# Reading a minibinder interface on a nucleotidyltransferase

The binder covers a mostly helical surface of a nucleotidyltransferase from Acetobacteraceae, where nonpolar side chains lie among charged and polar ones. It is a 69-residue minibinder that meets this surface mainly through its third and fourth helices and the loop between them.

Target sequence: MRGAFRFQDYLIHMRDAQADAVSFIGTMSREEFLQDRRTQQAVVMSLIIIGEAASKIINAWPEIKHTYPDIPWGAMRGMRNRIAHGYFAVDYGMVWDTVRDALPALGQQLDLLLKEIQRP

Starting binder sequence: MSVKEELFRLLDEGNYDELIEALRSLAEKHGTPSARTFFIFLAFPVKIGGDDIEEIKETIEDFLRFLSQ

In silico complex, binder last:
């Protein structure tokens, strides 16, 4: 029961951070984002939270990669590790691509998983 | 040489641009939003370069396993 609660907590943290990153960019163009250091830093923090939550989930429930293979748990952890190791060289074009091209699908997958766990 | 062995060779040799293009091509061939999402997160660590070669290899294996389903 405690493990299931912590699993749900990490998923909620991940989903909230996913939604925050999308919201922070809002209607910005790519060019506006690349010139907006405040938004860049807020989005990067959201990506760190996503990757940290993925790391916690993998460490506690290694079978997750096989049970929910559509969610790229290891790749999200790797993203967080890269940001932490190379923060001075973060490619904000890649950050933009992640938010625009990967986070919407991730949000849908997390919603499905949360629905399965949070059955009313 | 298997697809995995070629990807690992590119990684070990530091041919990151070629590795990213190979991974992108695999995701595009699969054609699903999940494959594209997986590629984007995977490419993030590879694009920056890194000391986590073993983790990147594990993630490439996860990606190939996902694509085979």
């Amino acid at each position: 029961m405690r493990g299931a609660f912590r699993f749900q907590d990490y998923l909620i943290h991940m989903r909230d951070a996913q939604a925050d990153a999308v919201s922070f960019i809002g209607t910005m163009s790519r060019e506006e984002f690349l010139q907006d250091r405040r938004t860049q830093q807020a989005v990067v923090m959201s990506l760190i939270i996503i990757g940290e939550a993925a790391s916690k989930i993998i460490n506690a429930w290694p079978e997750i990669k096989h049970t929910y293979p559509d969610i790229p748990w290891g790749a999200m952890r790797g993203m967080r590790n890269r940001i932490a190791h190379g923060y001075f060289a973060v490619d904000y074009g890649m950050v933009w691509d992640t938010v625009r091209d990967a986070l919407p699908a991730l949000g849908q997958q997390l919603d499905l998983l949360l629905k399965e766990i949070q059955r009313p | 040489m298997s697809v995995k062995e070629e990807l690992f060779r590119l990684l070990d040799e530091g041919n990151y641009d070629e590795l990213i293009e190979a991974l992108r091509s695999l995701a595009e061939k699969h054609g699903t939003p999940s494959a594209r999402t997986f590629f984007i997160f995977l490419a993030f660590p590879v694009k920056i370069g890194g000391d986590d070669i073993e983790e990147i290899k594990e993630t490439i294996e996860d990606f190939l396993r996902f694509l085979s389903q």

Every structure and outcome here is computed, with no measured affinity behind it. Each design makes substitutions in the binder and is compared with the running best, initially the starting sequence.

## 1. E55Y

In helix 4, the binder's E55 forms a salt bridge with target R77 and a hydrogen bond with target N81. What happens with tyrosine here?

Prediction: The modelled interface deteriorates sharply. Tyrosine rests against R77 but makes neither polar contact, suggesting that an aromatic ring is a poor substitute for the carboxylate. The starting sequence remains the running best.

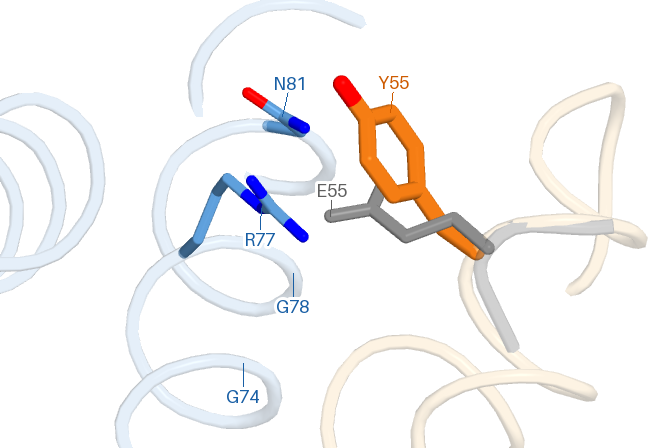
E55Y beside target R77 and N81, with the old side chain gray, the new one orange and target residues blue. Throughout, dashed lines are the polar contacts of just the one model drawn; the discussion ignores those that don't recur across predictions.

## 2. T59I

The binder's T59, also in helix 4, lies against target A75. How does isoleucine compare?

Prediction: It outperforms threonine in silico and is carried forward. Isoleucine reaches target G74 as well as A75. These small residues leave an exposed stretch of helix that a larger nonpolar side chain probably covers better.

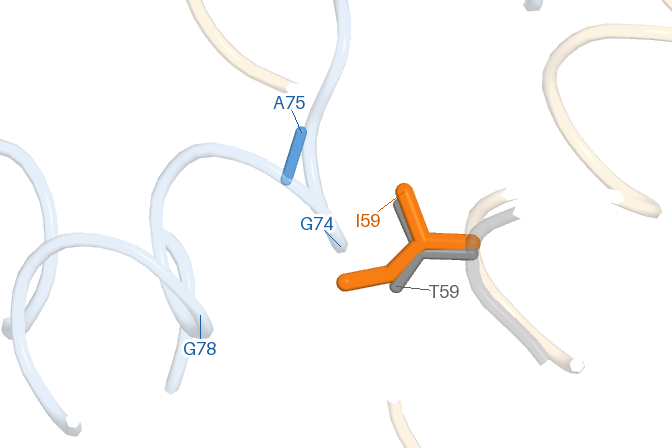
T59I with target G74, A75 and G78.

## 3. K47R and I48Y

At the end of helix 3, the binder's K47 touches target M94, and its I48 touches target R82. What do arginine and tyrosine do together?

Prediction: The modelled interface holds about level, and neither substitution is kept. Both contacts persist, and tyrosine adds a hydrogen bond to the backbone of target D91. An extra bond need not bring a net gain.

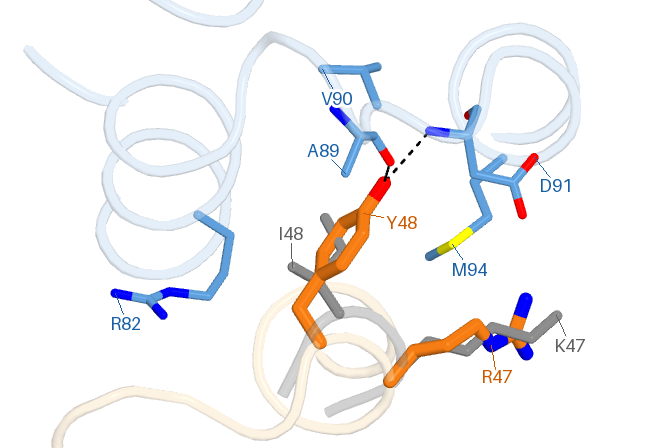
K47R and I48Y near target R82, D91 and M94.

## 4. E55Q

The binder's E55 sits by target R77 and N81. What follows when glutamine keeps its shape but removes its charge?

Prediction: Computed affinity falls, so glutamate stays. Glutamine retains the hydrogen bond to N81 but loses the salt bridge to R77. Together with the tyrosine result, this suggests that negative charge matters beside the target's arginines.

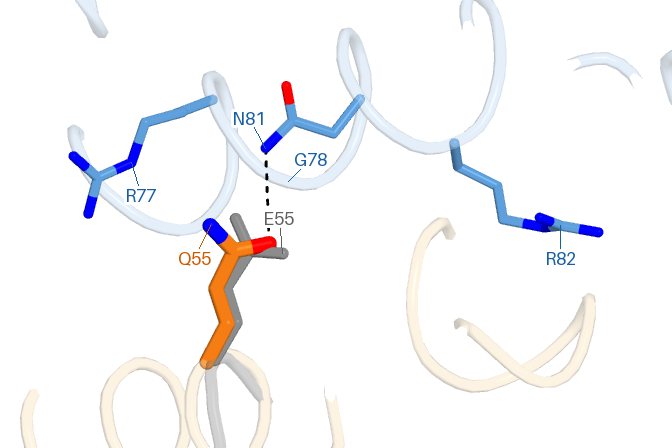
E55Q among target R77, N81 and R82.

## 5. F41L and D62N

The binder's F41, in helix 3, nestles among target P72, M76, M79, T98, A102 and L106. Its D62, in helix 4, forms a salt bridge with target K65. How do leucine and asparagine fare?

Prediction: The design underperforms badly in silico and is dropped. Leucine reaches only P72 and A102, while asparagine hardly meets K65. An underfilled pocket and a lost charge pair could each contribute, and this design cannot separate them.

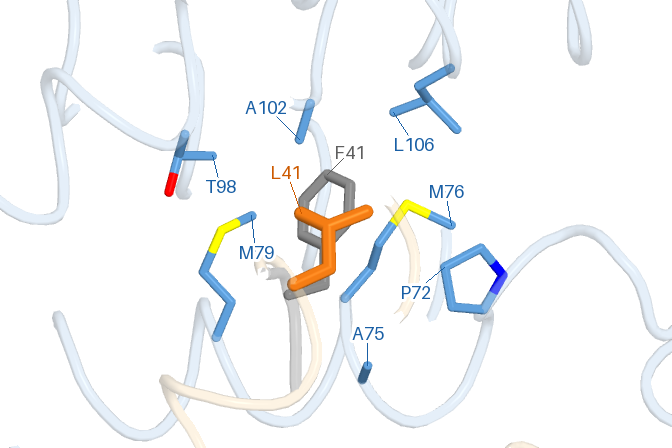
F41L amid target P72, M76, M79, T98, A102 and L106.

## 6. F41Y

The binder's F41 occupies the largely nonpolar pocket around target M76, M79 and L106. What does adding a hydroxyl to its ring do?

Prediction: Expected affinity falls steeply, and phenylalanine stays. Tyrosine keeps most of the same neighbors, gaining target A75 and losing L106. The likely cost is burying a polar group with no hydrogen-bond partner.

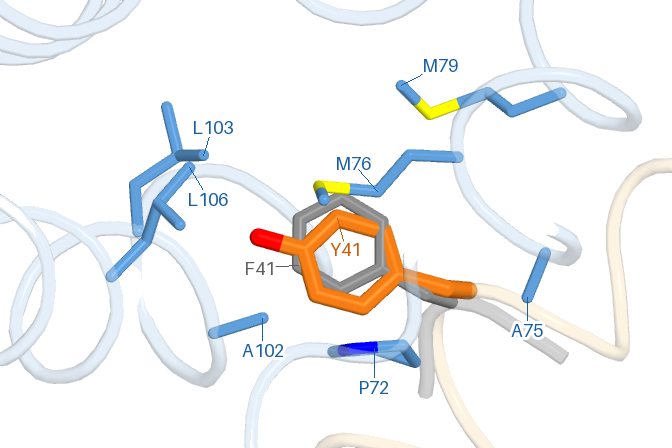
F41Y with target P72, A75, M76, M79 and L106.

## 7. I40L

In helix 3, the binder's I40 rests on target T98, D101 and A102. How does its isomer leucine perform?

Prediction: The modelled interface deteriorates, so isoleucine remains. Leucine trades T98 for target D97. Moving the branch farther from the backbone may push nonpolar atoms toward an acidic edge of the site.

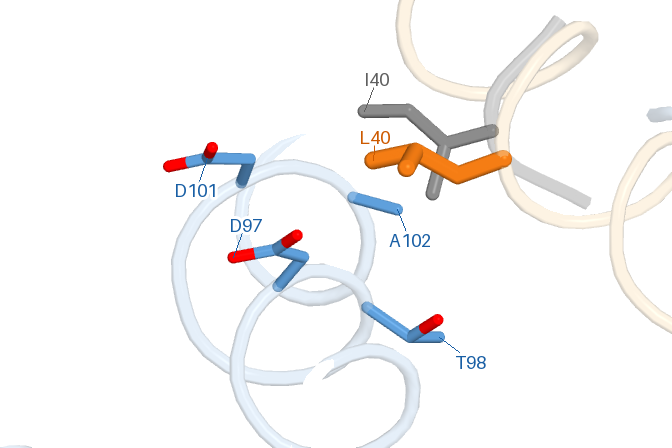
I40L beside target D97, T98, D101 and A102.

## 8. D52Q

The binder's loop residue D52 only grazes target R82 in the running best. What comes of a longer, neutral glutamine?

Prediction: This design underperforms in silico and is set aside. Glutamine actually makes fuller contact with R82, so the contacts do not explain the decline.

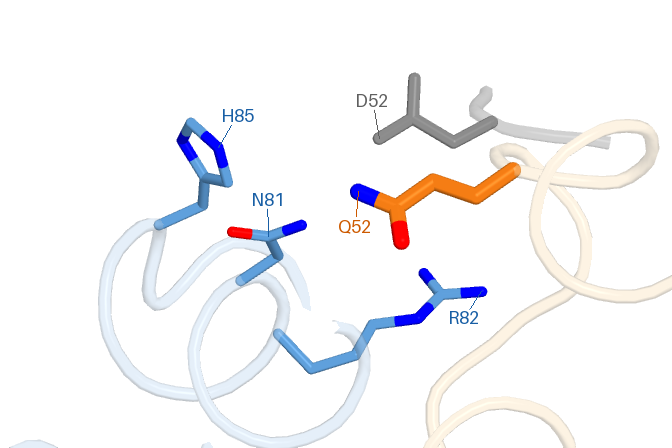
D52Q near target N81, R82 and H85.

## 9. F44T

From helix 3, the binder's F44 covers target M79, I83, M94 and V95. What happens with threonine in its place?

Prediction: Modelled affinity falls, and phenylalanine is retained. Of those partners threonine keeps only M94, although it hydrogen-bonds to target T98 and, through its backbone, to target R82. The new polar bonds apparently cannot make up for uncovering a hydrophobic patch.

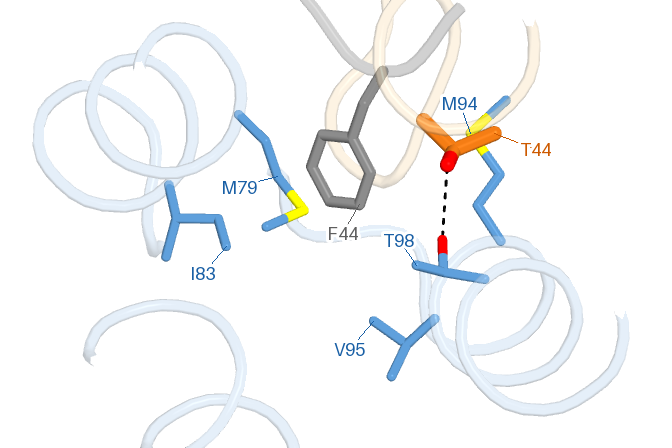
F44T facing target M79, I83, M94, V95 and T98.

## 10. I59H

The binder's I59 lies across target G74 and A75. How does histidine suit this spot?

Prediction: The modelled interface deteriorates severely, so isoleucine stays. Histidine touches both residues and hydrogen-bonds to the G74 backbone, while the binder's E55 loses its bond to target N81. A rigid polar ring may fit this close approach less well than threonine or isoleucine.

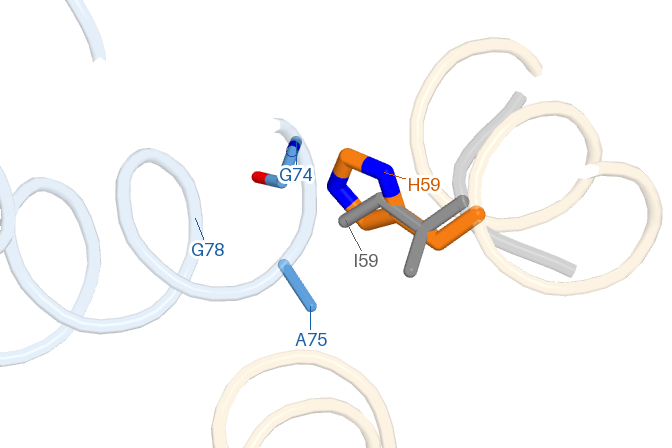
I59H against target G74, A75 and G78.

## 11. I40T

The binder's I40 contacts target T98, D101 and A102. What is the effect of a smaller, more polar threonine?

Prediction: Computed affinity is essentially unchanged, and the running best stands. Threonine gives up D101 but keeps T98 and A102. Like isoleucine, and unlike leucine, it branches at the beta carbon, so shape may count for more than hydrophobicity here.

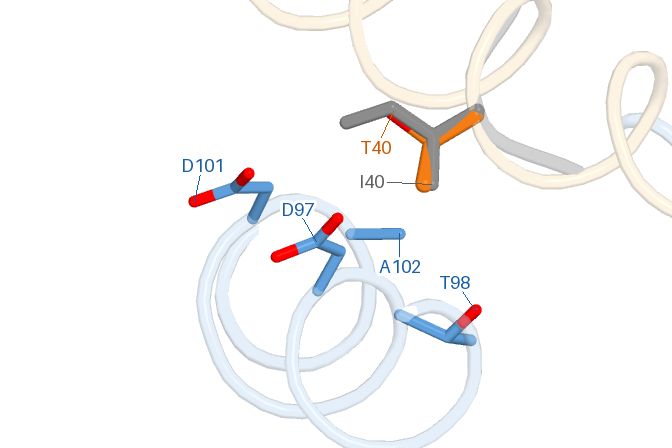
I40T with target T98, D101 and A102.

## 12. L42M and I48A

In helix 3, the binder's L42 brushes target A75, and its I48 leans on target R82. How do methionine and alanine compare?

Prediction: The pair outperforms the running best in silico, and both are carried forward. Methionine still only brushes A75, and alanine still meets R82. A smaller residue might give that arginine room, but the contacts show no clear cause, and neither substitution can be credited alone.

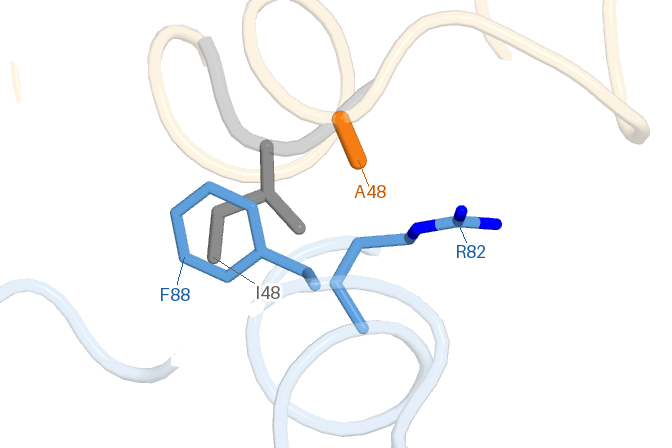
I48A near target R82 and F88.

## 13. R36H and R65Y

The binder's R36, in helix 3, forms a salt bridge with target D101, and its R65, in helix 4, touches target H66. What follows when both arginines become aromatic residues?

Prediction: The design performs about equally in silico and is not adopted. Histidine scarcely reaches D101, while tyrosine contacts H66 and target P69. A loss and a gain may cancel, or both positions may be tolerant.

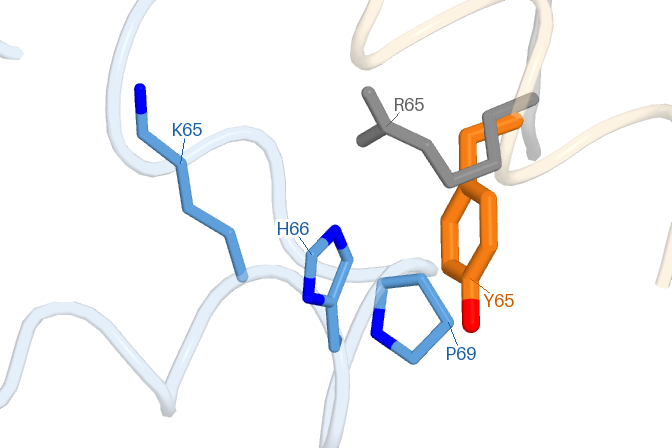
R65Y beside target K65, H66 and P69.

## 14. D52Y

In the current running best, the binder's D52 forms a salt bridge with target R82. How does tyrosine fare in this loop?

Prediction: The modelled interface neither improves nor deteriorates appreciably, and aspartate stays. Tyrosine loses the bridge and only skims target N81 and H85. That charge pair seems dispensable, so lost charge alone is an unconvincing explanation for the earlier glutamine result.

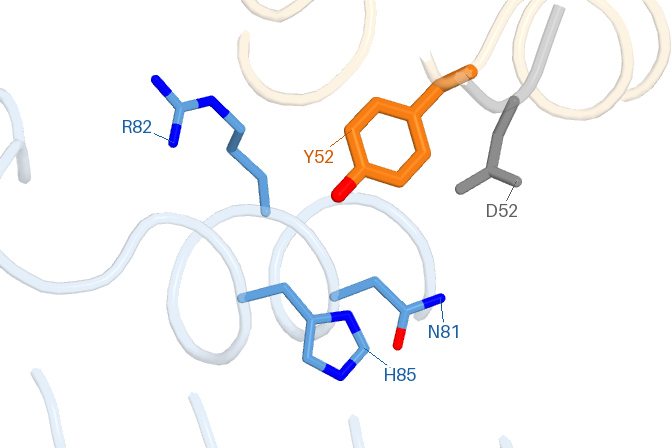
D52Y with target N81, R82 and H85.

## 15. S34A

Early in helix 3, the binder's S34 hydrogen-bonds to target Q109. What does removing its hydroxyl do?

Prediction: Expected affinity stays about where it was, and serine is kept. Alanine makes only faint contact with target D70 and Q109. The bond probably adds little because water can satisfy polar groups at the rim.

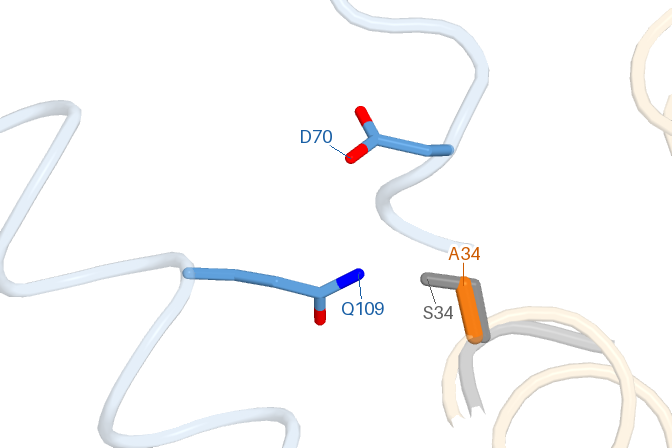
S34A near target D70 and Q109.

## 16. I40L and G49H

The binder's I40 sits on target T98, D101 and A102, while its loop residue G49 makes glancing contact with target R82. What results from leucine and histidine together?

Prediction: The modelled interface deteriorates, and both are discarded. Leucine again shifts from T98 to target D97, and histidine finds no lasting partner. Leucine was unfavorable alone and could account for the decline, leaving histidine's effect uncertain.

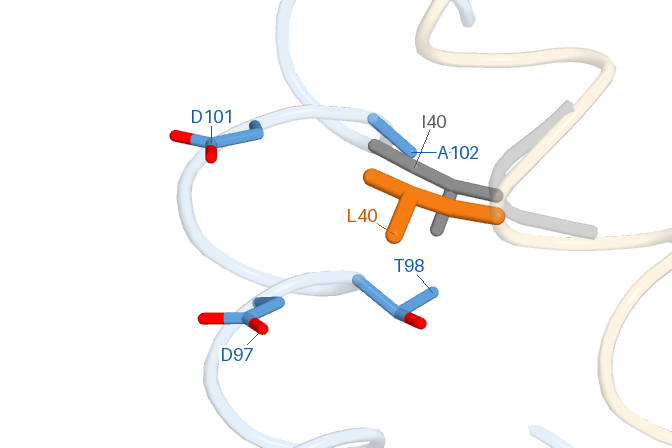
I40L among target D97, T98, D101 and A102.

## 17. P45V

Within helix 3, the binder's P45 lies against target G78 and R82. How does valine compare?

Prediction: Computed affinity rises, and valine joins the running best. It keeps those contacts and adds target A75 and M79, while the backbones of binder G49 and D52 gain hydrogen bonds to R82. Fuller nonpolar packing is a likely reason, and replacing proline also restores a backbone NH that may steady the helix.

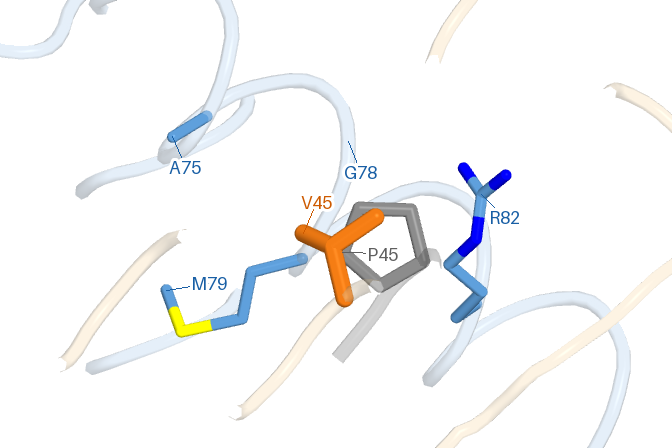
P45V against target A75, G78, M79 and R82.

## 18. F44P

The binder's F44 spans target M79, I83, M94 and V95. What happens when proline takes this position?

Prediction: The design underperforms in silico and is not kept. Proline touches only M94 and may also strain the helix. As with threonine, a small side chain seems to leave too much of the patch bare.

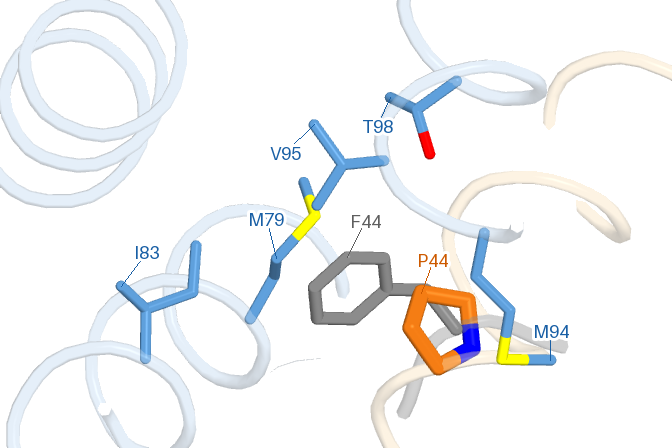
F44P facing target M79, I83, M94 and V95.

## What this target asks of a binder

The overall best is design 17, which carries L42M, P45V, I48A and T59I. It far outperforms the starting binder in silico, and its interface is predicted with confidence.

Final binder sequence: MSVKEELFRLLDEGNYDELIEALRSLAEKHGTPSARTFFIFMAFVVKAGGDDIEEIKEIIEDFLRFLSQ

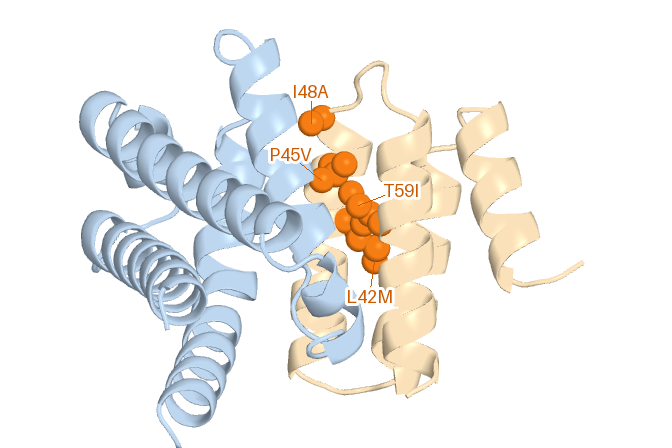
The final complex, with the target pale blue, the binder pale orange and side chains that differ from the start shown as orange spheres.

The predictions favor a nonpolar center built on binder F41, in the pocket by target M76, M79 and L106, and binder F44, over target M79, I83, M94 and V95. Beside these rings, they favor branched aliphatic residues against the target helix running through G74, A75 and G78: valine at binder position 45 and isoleucine at 59.

Around that center, the models prefer glutamate at binder position 55, which in the final design pairs with target N81 and R82, and a beta-branched residue at 40. Binder M42 and A48 are supported only as a pair. Binder D62 keeps its salt bridge to target K65, though its value is never tested alone. Binder positions 34, 36, 47 and 65 appear more forgiving, the last three only on evidence from paired substitutions.

The predictions argue against a hydroxyl on the ring at binder position 41, small residues at 44, histidine at 59, leucine at 40, glutamine at 52 and loss of the charge at 55. On this surface, well-fitted nonpolar packing generally appears to offer more than an added hydrogen bond.